The target is an integrase zinc-binding domain-containing protein from Phytophthora cactorum.

Target sequence: MAYRNDESLASLVRFLTAGKEAKSEWLSPRQRSRLHRYEWQDGLLYYRVEPHEPLRVVVPNDEDLKFDILQEAHDAPSSGHLGREKTFLSVSQAFWWTHMYKWVTLYVKTCETCQR

Starting nanobody, numbered sequentially rather than by an antibody scheme: QVQLQESGGGLVQAGGSLRLSCAASGTISSISLMGWYRQAPGKEREFVATILSPRFINYADSVKGRFTISRDNAKNTVYLQMNSLKPEDTAVYYCAVLDLLGGGTYYWGQGTQVTVSS

Predicted structure:
Amino acid sequence: MAYRNDESLASLVRFLTAGKEAKSEWLSPRQRSRLHRYEWQDGLLYYRVEPHEPLRVVVPNDEDLKFDILQEAHDAPSSGHLGREKTFLSVSQAFWWTHMYKWVTLYVKTCETCQR
Amino acid sequence: QVQLQESGGGLVQAGGSLRLSCAASGTISSISLMGWYRQAPGKEREFVATILSPRFINYADSVKGRFTISRDNAKNTVYLQMNSLKPEDTAVYYCAVLDLLGGGTYYWGQGTQVTVSS
């Protein structure tokens, strides 16, 4: 399972996939208060910022995967090396991970330096 | 729009192998989520496998260790290598693409029949 190496995500997936066997004590109070934001669908964990917004794929704790996503969103010919804010908007429409804005900022800053 | 065409289905004896292919026409990003679903007669469609990248792959528990999903972004093609096939794997297999950067639209293929005889 893609989320196995992140204990917090693994606990959440366990709860969401257990059906009638799910027990609230598997989750911390913080996880329980945010549970309504998560969905498990077809082997993937999704996150919802607001009830009316599209779901975002929760990215597991894998730095190479996060780098690949940022590279596609920023460097691809169709993307055109957008600035930090537009790159963040593009990635955040489809994906979610902790400290995502910081990750985008670092990636774009590094790329801008190379283009100078 | 994206159009999907599956191939590689057929009849195989239990314990055998098949490799499914699904070619996408149109433009998709290299980080689109590609996957396989299946539907047996009288049952609801179920998730089989999805791939975003070689490091972001998910399988249904029923196929782990027997099936391997992969993709070739240069050919816009996703593959499903199915080994150690069982009669319960008999189904129509559907290719799907979720265009994550394009607003989350699902595209579906027409399906290919896989029949595993005992």
């Amino acid at each position: 399972m893609a989320y196995r190496n992140d204990e917090s995500l693994a606990s959440l997936v366990r709860f969401l996939t257990a059906g009638k066997e799910a027990k609230s004590e598997w989750l911390s109070p913080r996880q329980r208060s945010r549970l309504h934001r998560y969905e498990w669908q077809d082997g993937l964990l999704y996150y919802r910022v607001e009830p009316h917004e599209p779901l975002r794929v929760v990215v597991p704790n894998d730095e190479d995967l996060k780098f690949d996503i940022l590279q596609e969103a920023h460097d691809a010919p169709s993307s055109g090396h957008l600035g930090r804010e537009k790159t963040f908007l593009s990635v955040s429409q489809a994906f979610w991970w902790t400290h995502m804005y910081k990750w985008v900022t670092l990636y774009v800053k590094t790329c801008e330096t190379c283009q100078r | 729009q994206v159009q999907l065409q599956e191939s590689g289905g057929g009849l195989v004896q239990a314990g055998g192998s098949l490799r499914l292919s699904c070619a996408a026409s149109g433009t998709i990003s290299s980080i689109s989520l590609m996957g396989w679903y299946r539907q047996a007669p009288g049952k609801e469609r179920e998730f089989v496998a999805t791939i975003l990248s070689p490091r972001f792959i998910n399988y249904a528990d029923s196929v782990k260790g027997r099936f391997t999903i992969s993709r070739d972004n240069a050919k816009n093609t996703v593959y499903l290598q199915m080994n150690s096939l069982k009669p319960e794997d008999t189904a129509v297999y559907y290719c799907a693409v979720l265009d994550l950067l394009g607003g989350g639209t699902y595209y579906w293929g027409q399906g290919t029949q896989v029949t595993v005889s005992s």

All structures and binding effects described here are computed predictions, not measurements.

The first variant, S29G, strips the side chain from a CDR1 serine that rests against the target's Glu72. The predicted outcome, compared with the starting design, is a wash. Gly29 makes no steady contact, so the serine's touch seems to matter little, and the starting design remains the current lead.

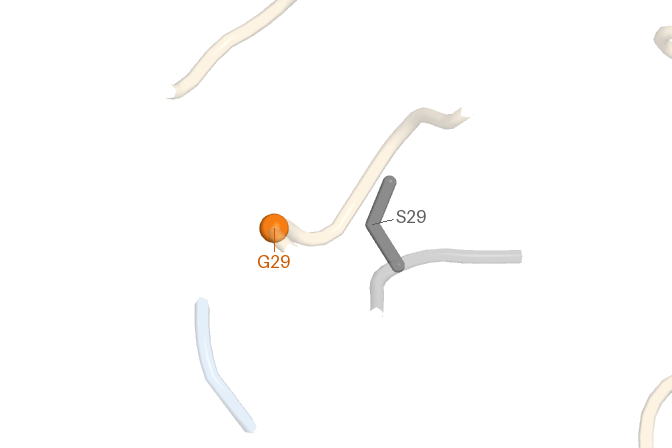
S29G, old binder laid onto the new pose, with the old side chain gray and the new residue orange; target residues, blue in these close-ups, are too distant to appear. Only one of the repeated predictions is pictured each time, with dashes for its possible hydrogen bonds; a bond that most other predictions lack is treated as absent in the text.

Next door, S30T alters a serine that hydrogen bonds to the target's Glu72. Once it is made, the modelled interaction is preserved. Thr30 bonds to the backbone of Glu72 and touches the target's Ala76, suggesting that either small hydroxyl side chain serves. The edit is not kept.

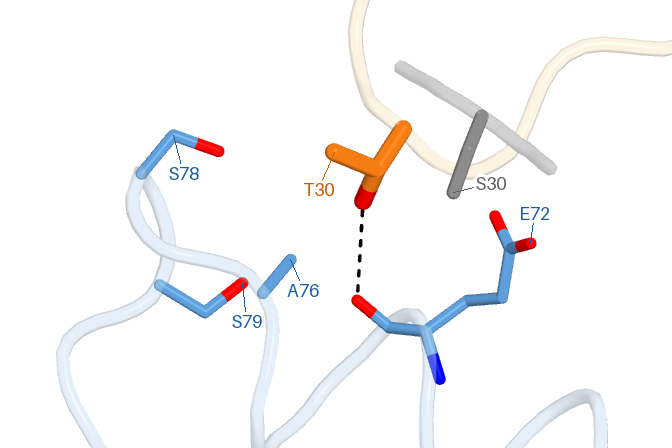
S30T, old binder laid onto the new pose, near target Glu72 and Ala76.

F56L and L101W come together. In CDR2, Phe56 lies against the target's Ala2, Tyr3, Leu44, Val57, Pro60 and Leu65; in CDR3, Leu101 meets its Glu72 and Phe95. Predicted binding is better, and this variant becomes the current lead. Leu56 gives up Ala2 and Val57, while Trp101 extends to the target's Ala73, Ser90 and Val91. The binder's Arg55 also gains a salt bridge to target Asp64. The broad indole plausibly buries more surface, but neither edit can be credited alone.

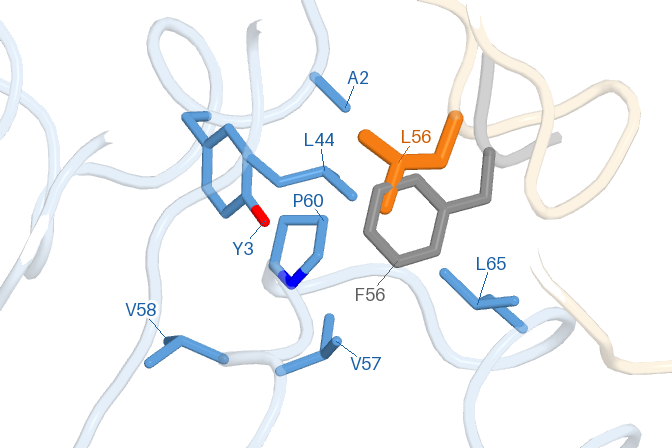
F56L among target Tyr3, Leu44, Val57, Pro60 and Leu65.

S53R lengthens a CDR2 serine that only grazes the target's Leu65. Against the current lead, the computed outcome is a loss. Arg53 leans on Leu65 and pairs with target Asp68, but the binder's Arg55 loses its salt bridge to Asp62. The new ion pair may not repay the disturbance around it.

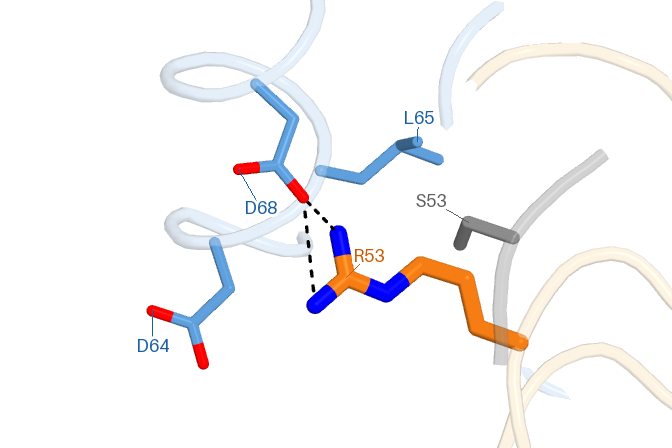
S53R beside target Asp64, Leu65 and Asp68.

Another variant combines L56F, restoring phenylalanine against the target's Tyr3, Leu44, Pro60 and Leu65, with L98D, at a CDR3 leucine that brushes its Tyr46. Together they undermine the predicted interaction. Phe56 recovers Ala2 and Val57, Asp98 holds no steady contact, and the Arg55 bridge to target Asp64 disappears. A carboxylate may be costly at this nonpolar position, though the two effects cannot be separated.

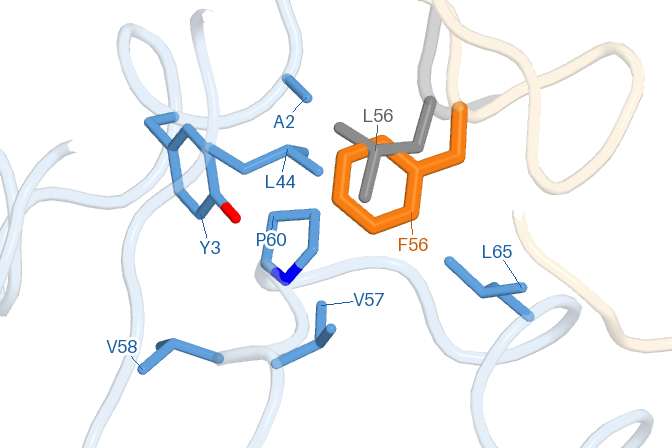
L56F among target Ala2, Tyr3, Leu44, Val57, Pro60 and Leu65.

I31S replaces a CDR1 isoleucine nestled against the target's Asp68, Ile69, Glu72 and Phe95. Binding is expected to be worse than the current lead's. Ser31 hardly reaches the last three, and is probably too small and polar to cover this largely greasy patch.

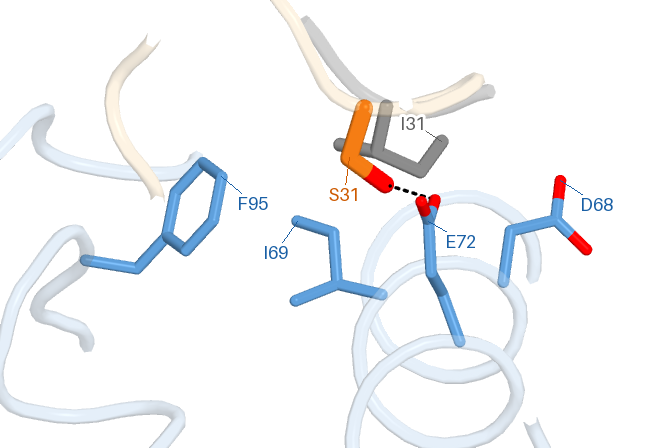
I31S facing target Asp68, Ile69, Glu72 and Phe95.

In CDR3, L100A trims a leucine that sits on the target's Val57 and Phe95. The predicted result is a large loss. The complex no longer settles into a reliable pose, which suggests that Leu100 is a hydrophobic anchor for which a methyl group cannot stand in.

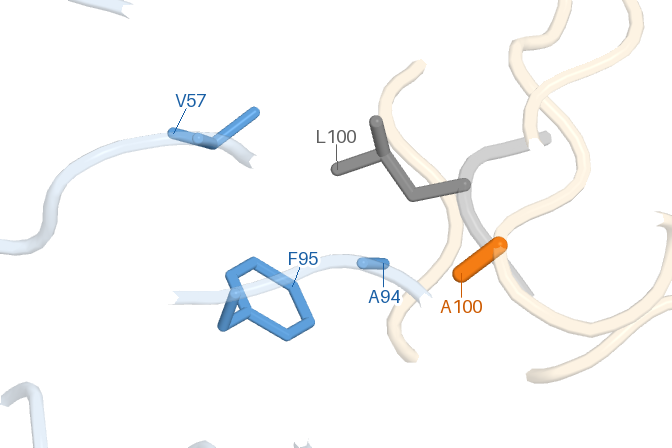
L100A near target Val57, Ala94 and Phe95.

L100P puts a ring in place of that same leucine on Val57 and Phe95. This weakens the modelled interaction. Pro100 retains only Phe95, and the binder's Arg55 lets go of target Asp64. Proline offers some nonpolar surface, but its constrained backbone may suit this loop poorly.

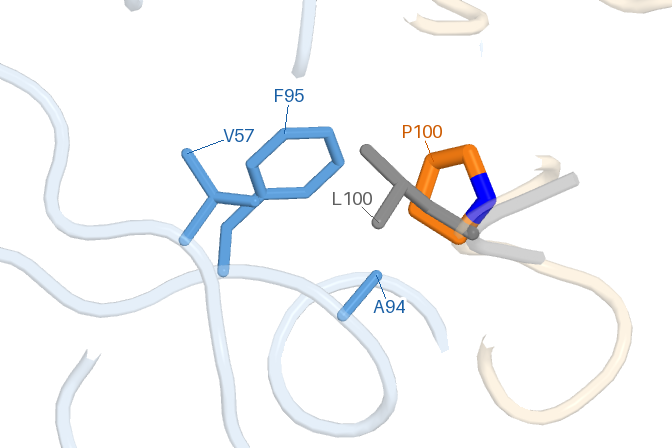
L100P near target Val57, Ala94 and Phe95.

L100I instead moves the branch point of the side chain lying on Val57 and Phe95. Predicted binding about equals that of the current lead, which stays. Ile100 keeps both partners, so aliphatic bulk seems more important than exact shape.

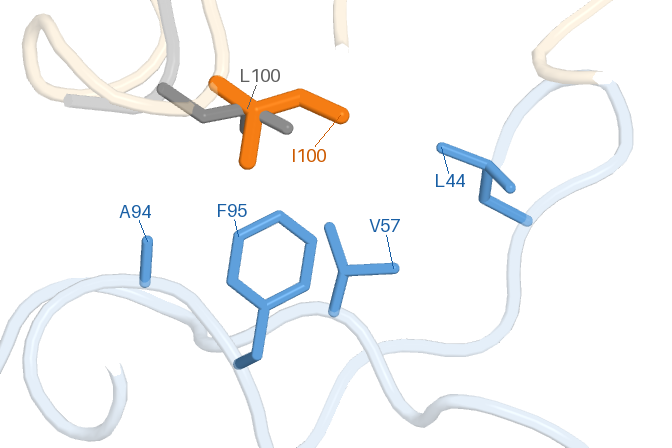
L100I with target Leu44, Val57, Ala94 and Phe95.

L52G removes a CDR2 side chain that only skims the target's Leu65 and Phe95. The computed outcome is a heavy loss, with no trustworthy pose. Such light contacts do not explain it. Leu52 may brace the neighboring binding loops, or glycine may leave CDR2 too flexible.

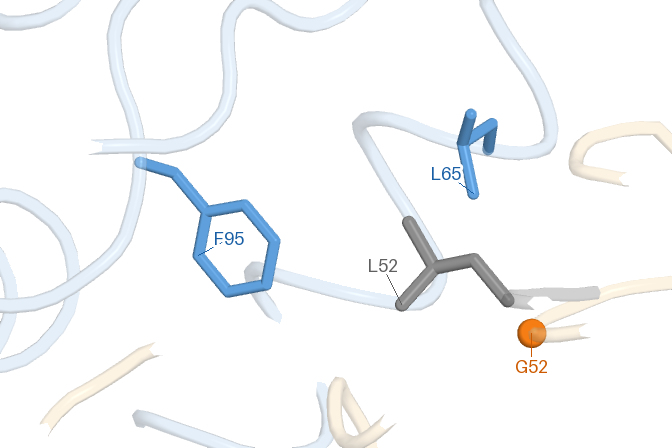
L52G, variant laid onto the earlier design's pose, near target Leu65 and Phe95.

L33W enlarges a CDR1 leucine that contacts the target's Leu44. With this edit, the predicted interaction is undermined. Trp33 still touches only Leu44, while the binder's Ser29 and Ile31 lose target Glu72 and Asp68, respectively. The extra bulk probably nudges CDR1 out of place.

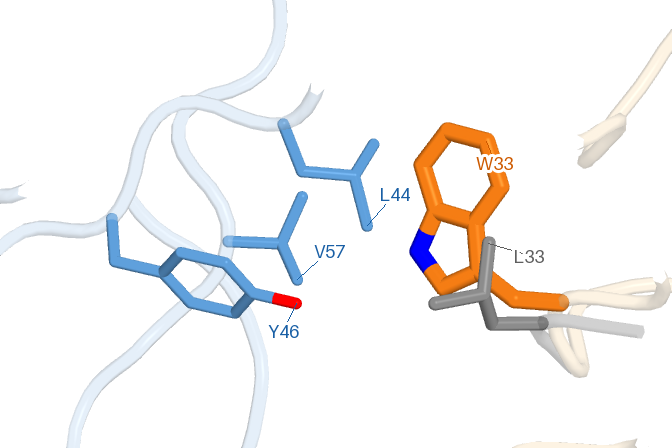
L33W beside target Leu44, Tyr46 and Val57.

L100V shortens the leucine on the target's Val57 and Phe95 by one carbon. Expected binding is level with the current lead's, and the edit is not adopted. Val100 exchanges Val57 for Ala94 while holding Phe95. Contact with Val57 thus looks dispensable, provided a branched aliphatic residue covers Phe95.

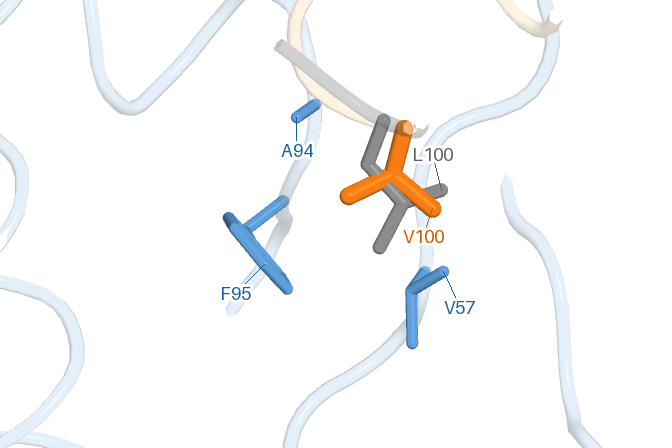
L100V near target Val57, Ala94 and Phe95.

I31E and L33R put charges where Ile31 meets the target's Asp68, Ile69, Glu72 and Phe95, and where Leu33 meets its Leu44. The predicted outcome is a large loss, and no pose is convincing. Glu31 would face two carboxylates and Arg33 a hydrophobic surface, so either or both could be responsible.

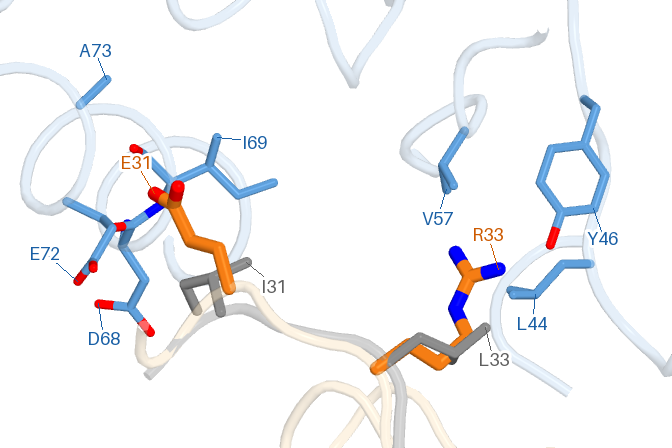
I31E and L33R, variant laid onto the earlier design's pose, near target Leu44, Asp68, Ile69 and Glu72.

T50K changes a CDR2 threonine at the fringe of the target's Asp42. The modelled interaction weakens. Lys50 does form a salt bridge with Asp42 and lies along target Leu44, so the contacts alone do not account for this. Desolvating a lysine here may cost more than the pairing returns.

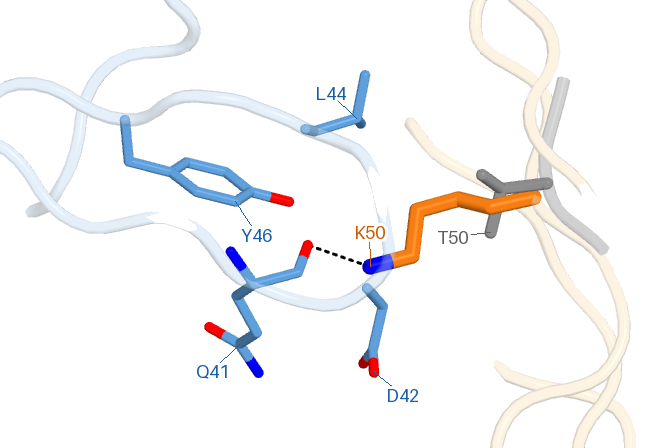
T50K beside target Gln41, Asp42, Leu44 and Tyr46.

L33E places an acid at the leucine touching the target's Leu44. Binding is predicted to be far worse than the current lead's, without a dependable pose. Burying a carboxylate against a leucine, with target Asp42 nearby, is a likely cause.

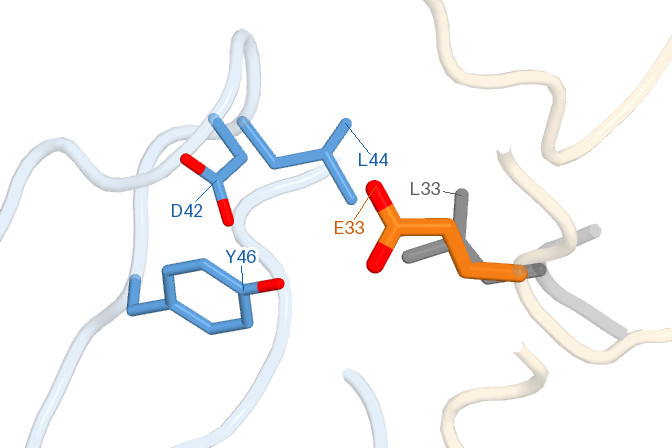
L33E near target Asp42, Leu44 and Tyr46.

L33P swaps the same leucine on Leu44 for proline. The computed outcome is a gain, and this variant becomes the current lead. Pro33 keeps Leu44, the binder's Thr50 now meets target Gly43 and Leu44, and framework Phe47 regains Gly43, although Ile31 and Trp101 shed some contacts. A compact nonpolar ring may let this face sit closer, where bulk or charge would hold it off.

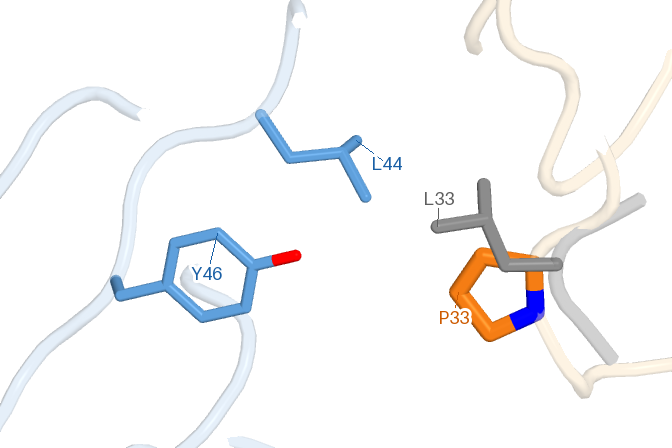
L33P beside target Leu44 and Tyr46.

S53R is now tried alongside Pro33, with the serine still scarcely touching the target's Leu65. It severely undermines the predicted interaction. Arg53 again pairs with target Asp68, but the binder's Thr50 comes away from Gly43 and Leu44, and its Leu52 leaves Phe95 for Leu65. In both backgrounds, the arginine seems to be accommodated at its neighbors' expense.

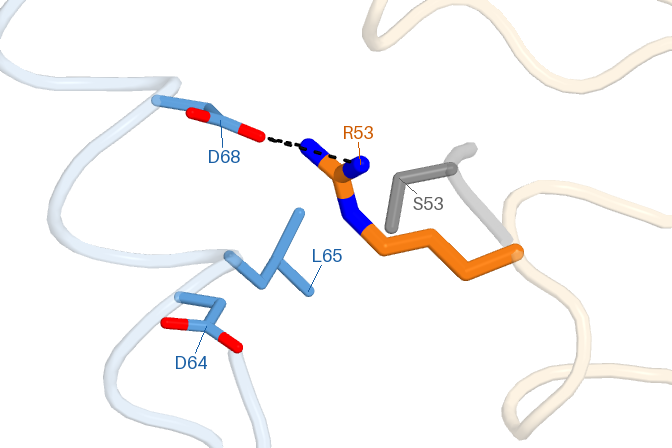
S53R, in the Pro33 background, beside target Asp64, Leu65 and Asp68.

I31W enlarges the isoleucine that now rests on the target's Ile69, Glu72 and Phe95. Expected binding is far worse than the current lead's. Trp31 adds target Leu65 and a hydrogen bond to the Asp68 backbone, yet the binder's Phe47 and Thr50 lose their packing around Gly43. The indole may wedge the surfaces apart; taken with serine, it suggests a site that needs intermediate size.

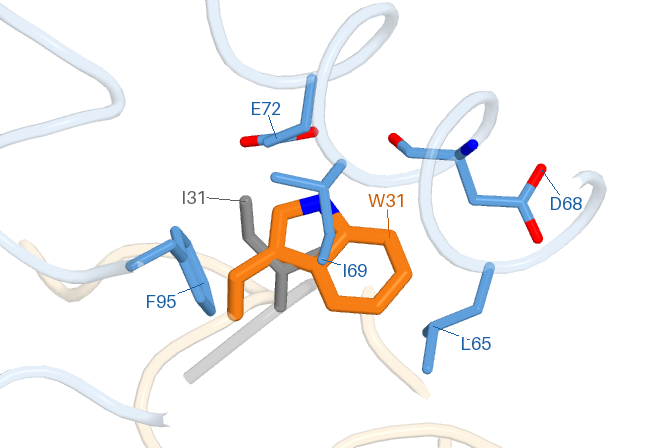
I31W among target Leu65, Asp68, Ile69, Glu72 and Phe95.

L98V shortens the CDR3 leucine that, in the current lead, lies against the target's Tyr46. The predicted outcome is a gain, and the edit is kept. Val98 is only just in reach of Tyr46, but the binder's Tyr106 now hydrogen bonds to target Gln41 and Asp42. The benefit is probably indirect, with a smaller, still nonpolar residue letting Tyr106 approach.

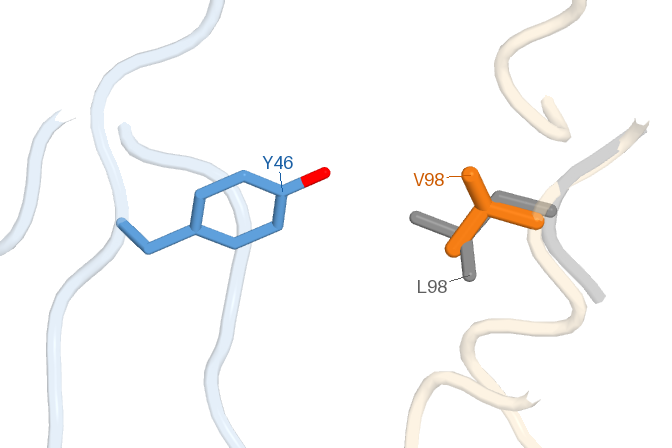
L98V next to target Tyr46.

The best design overall carries L33P, F56L, L98V and L101W. It is predicted to bind far better than the starting nanobody, and its interface is modelled with confidence.

Final sequence: QVQLQESGGGLVQAGGSLRLSCAASGTISSISPMGWYRQAPGKEREFVATILSPRLINYADSVKGRFTISRDNAKNTVYLQMNSLKPEDTAVYYCAVVDLWGGGTYYWGQGTQVTVSS

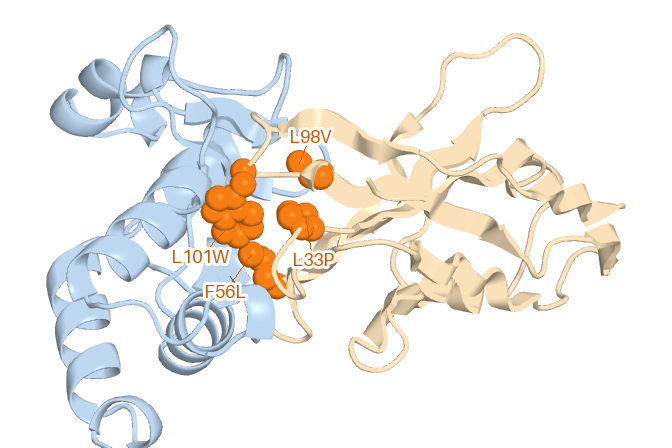
The final complex, target pale blue and binder pale orange, with side chains that differ from the start as orange spheres.

The predictions favor a binder that covers the target's hydrophobic surface around Phe95 and Leu44 with carefully sized side chains. Around Phe95, that means isoleucine at binder position 31, leucine at 52, and leucine, isoleucine or valine at 100. Against Leu44, compact proline fares best at 33, and nearby valine is preferred to leucine at 98. Leu56, on the target's Tyr3, Pro60 and Leu65, and Trp101, on its Gln93, Ala94 and Phe95, are favored as a pair.

Polar contacts line this core in the final model: Ser30 with target Glu72, Tyr37 with Asp42, Tyr106 with Gln41 and Asp42, Asn58 with the Gly43 backbone, and Arg55 with Asp62 and Asp64. Of these binder positions only 30 is varied, and it accepts threonine, while neighboring 29 tolerates glycine.

The predictions disfavor stripping down positions 31, 52 or 100, proline at 100, tryptophan at 31 or 33, and charge within the hydrophobic core. They also argue against chasing the target's acids with lysine at 50 or arginine at 53, where salt bridges form and modelled binding still declines.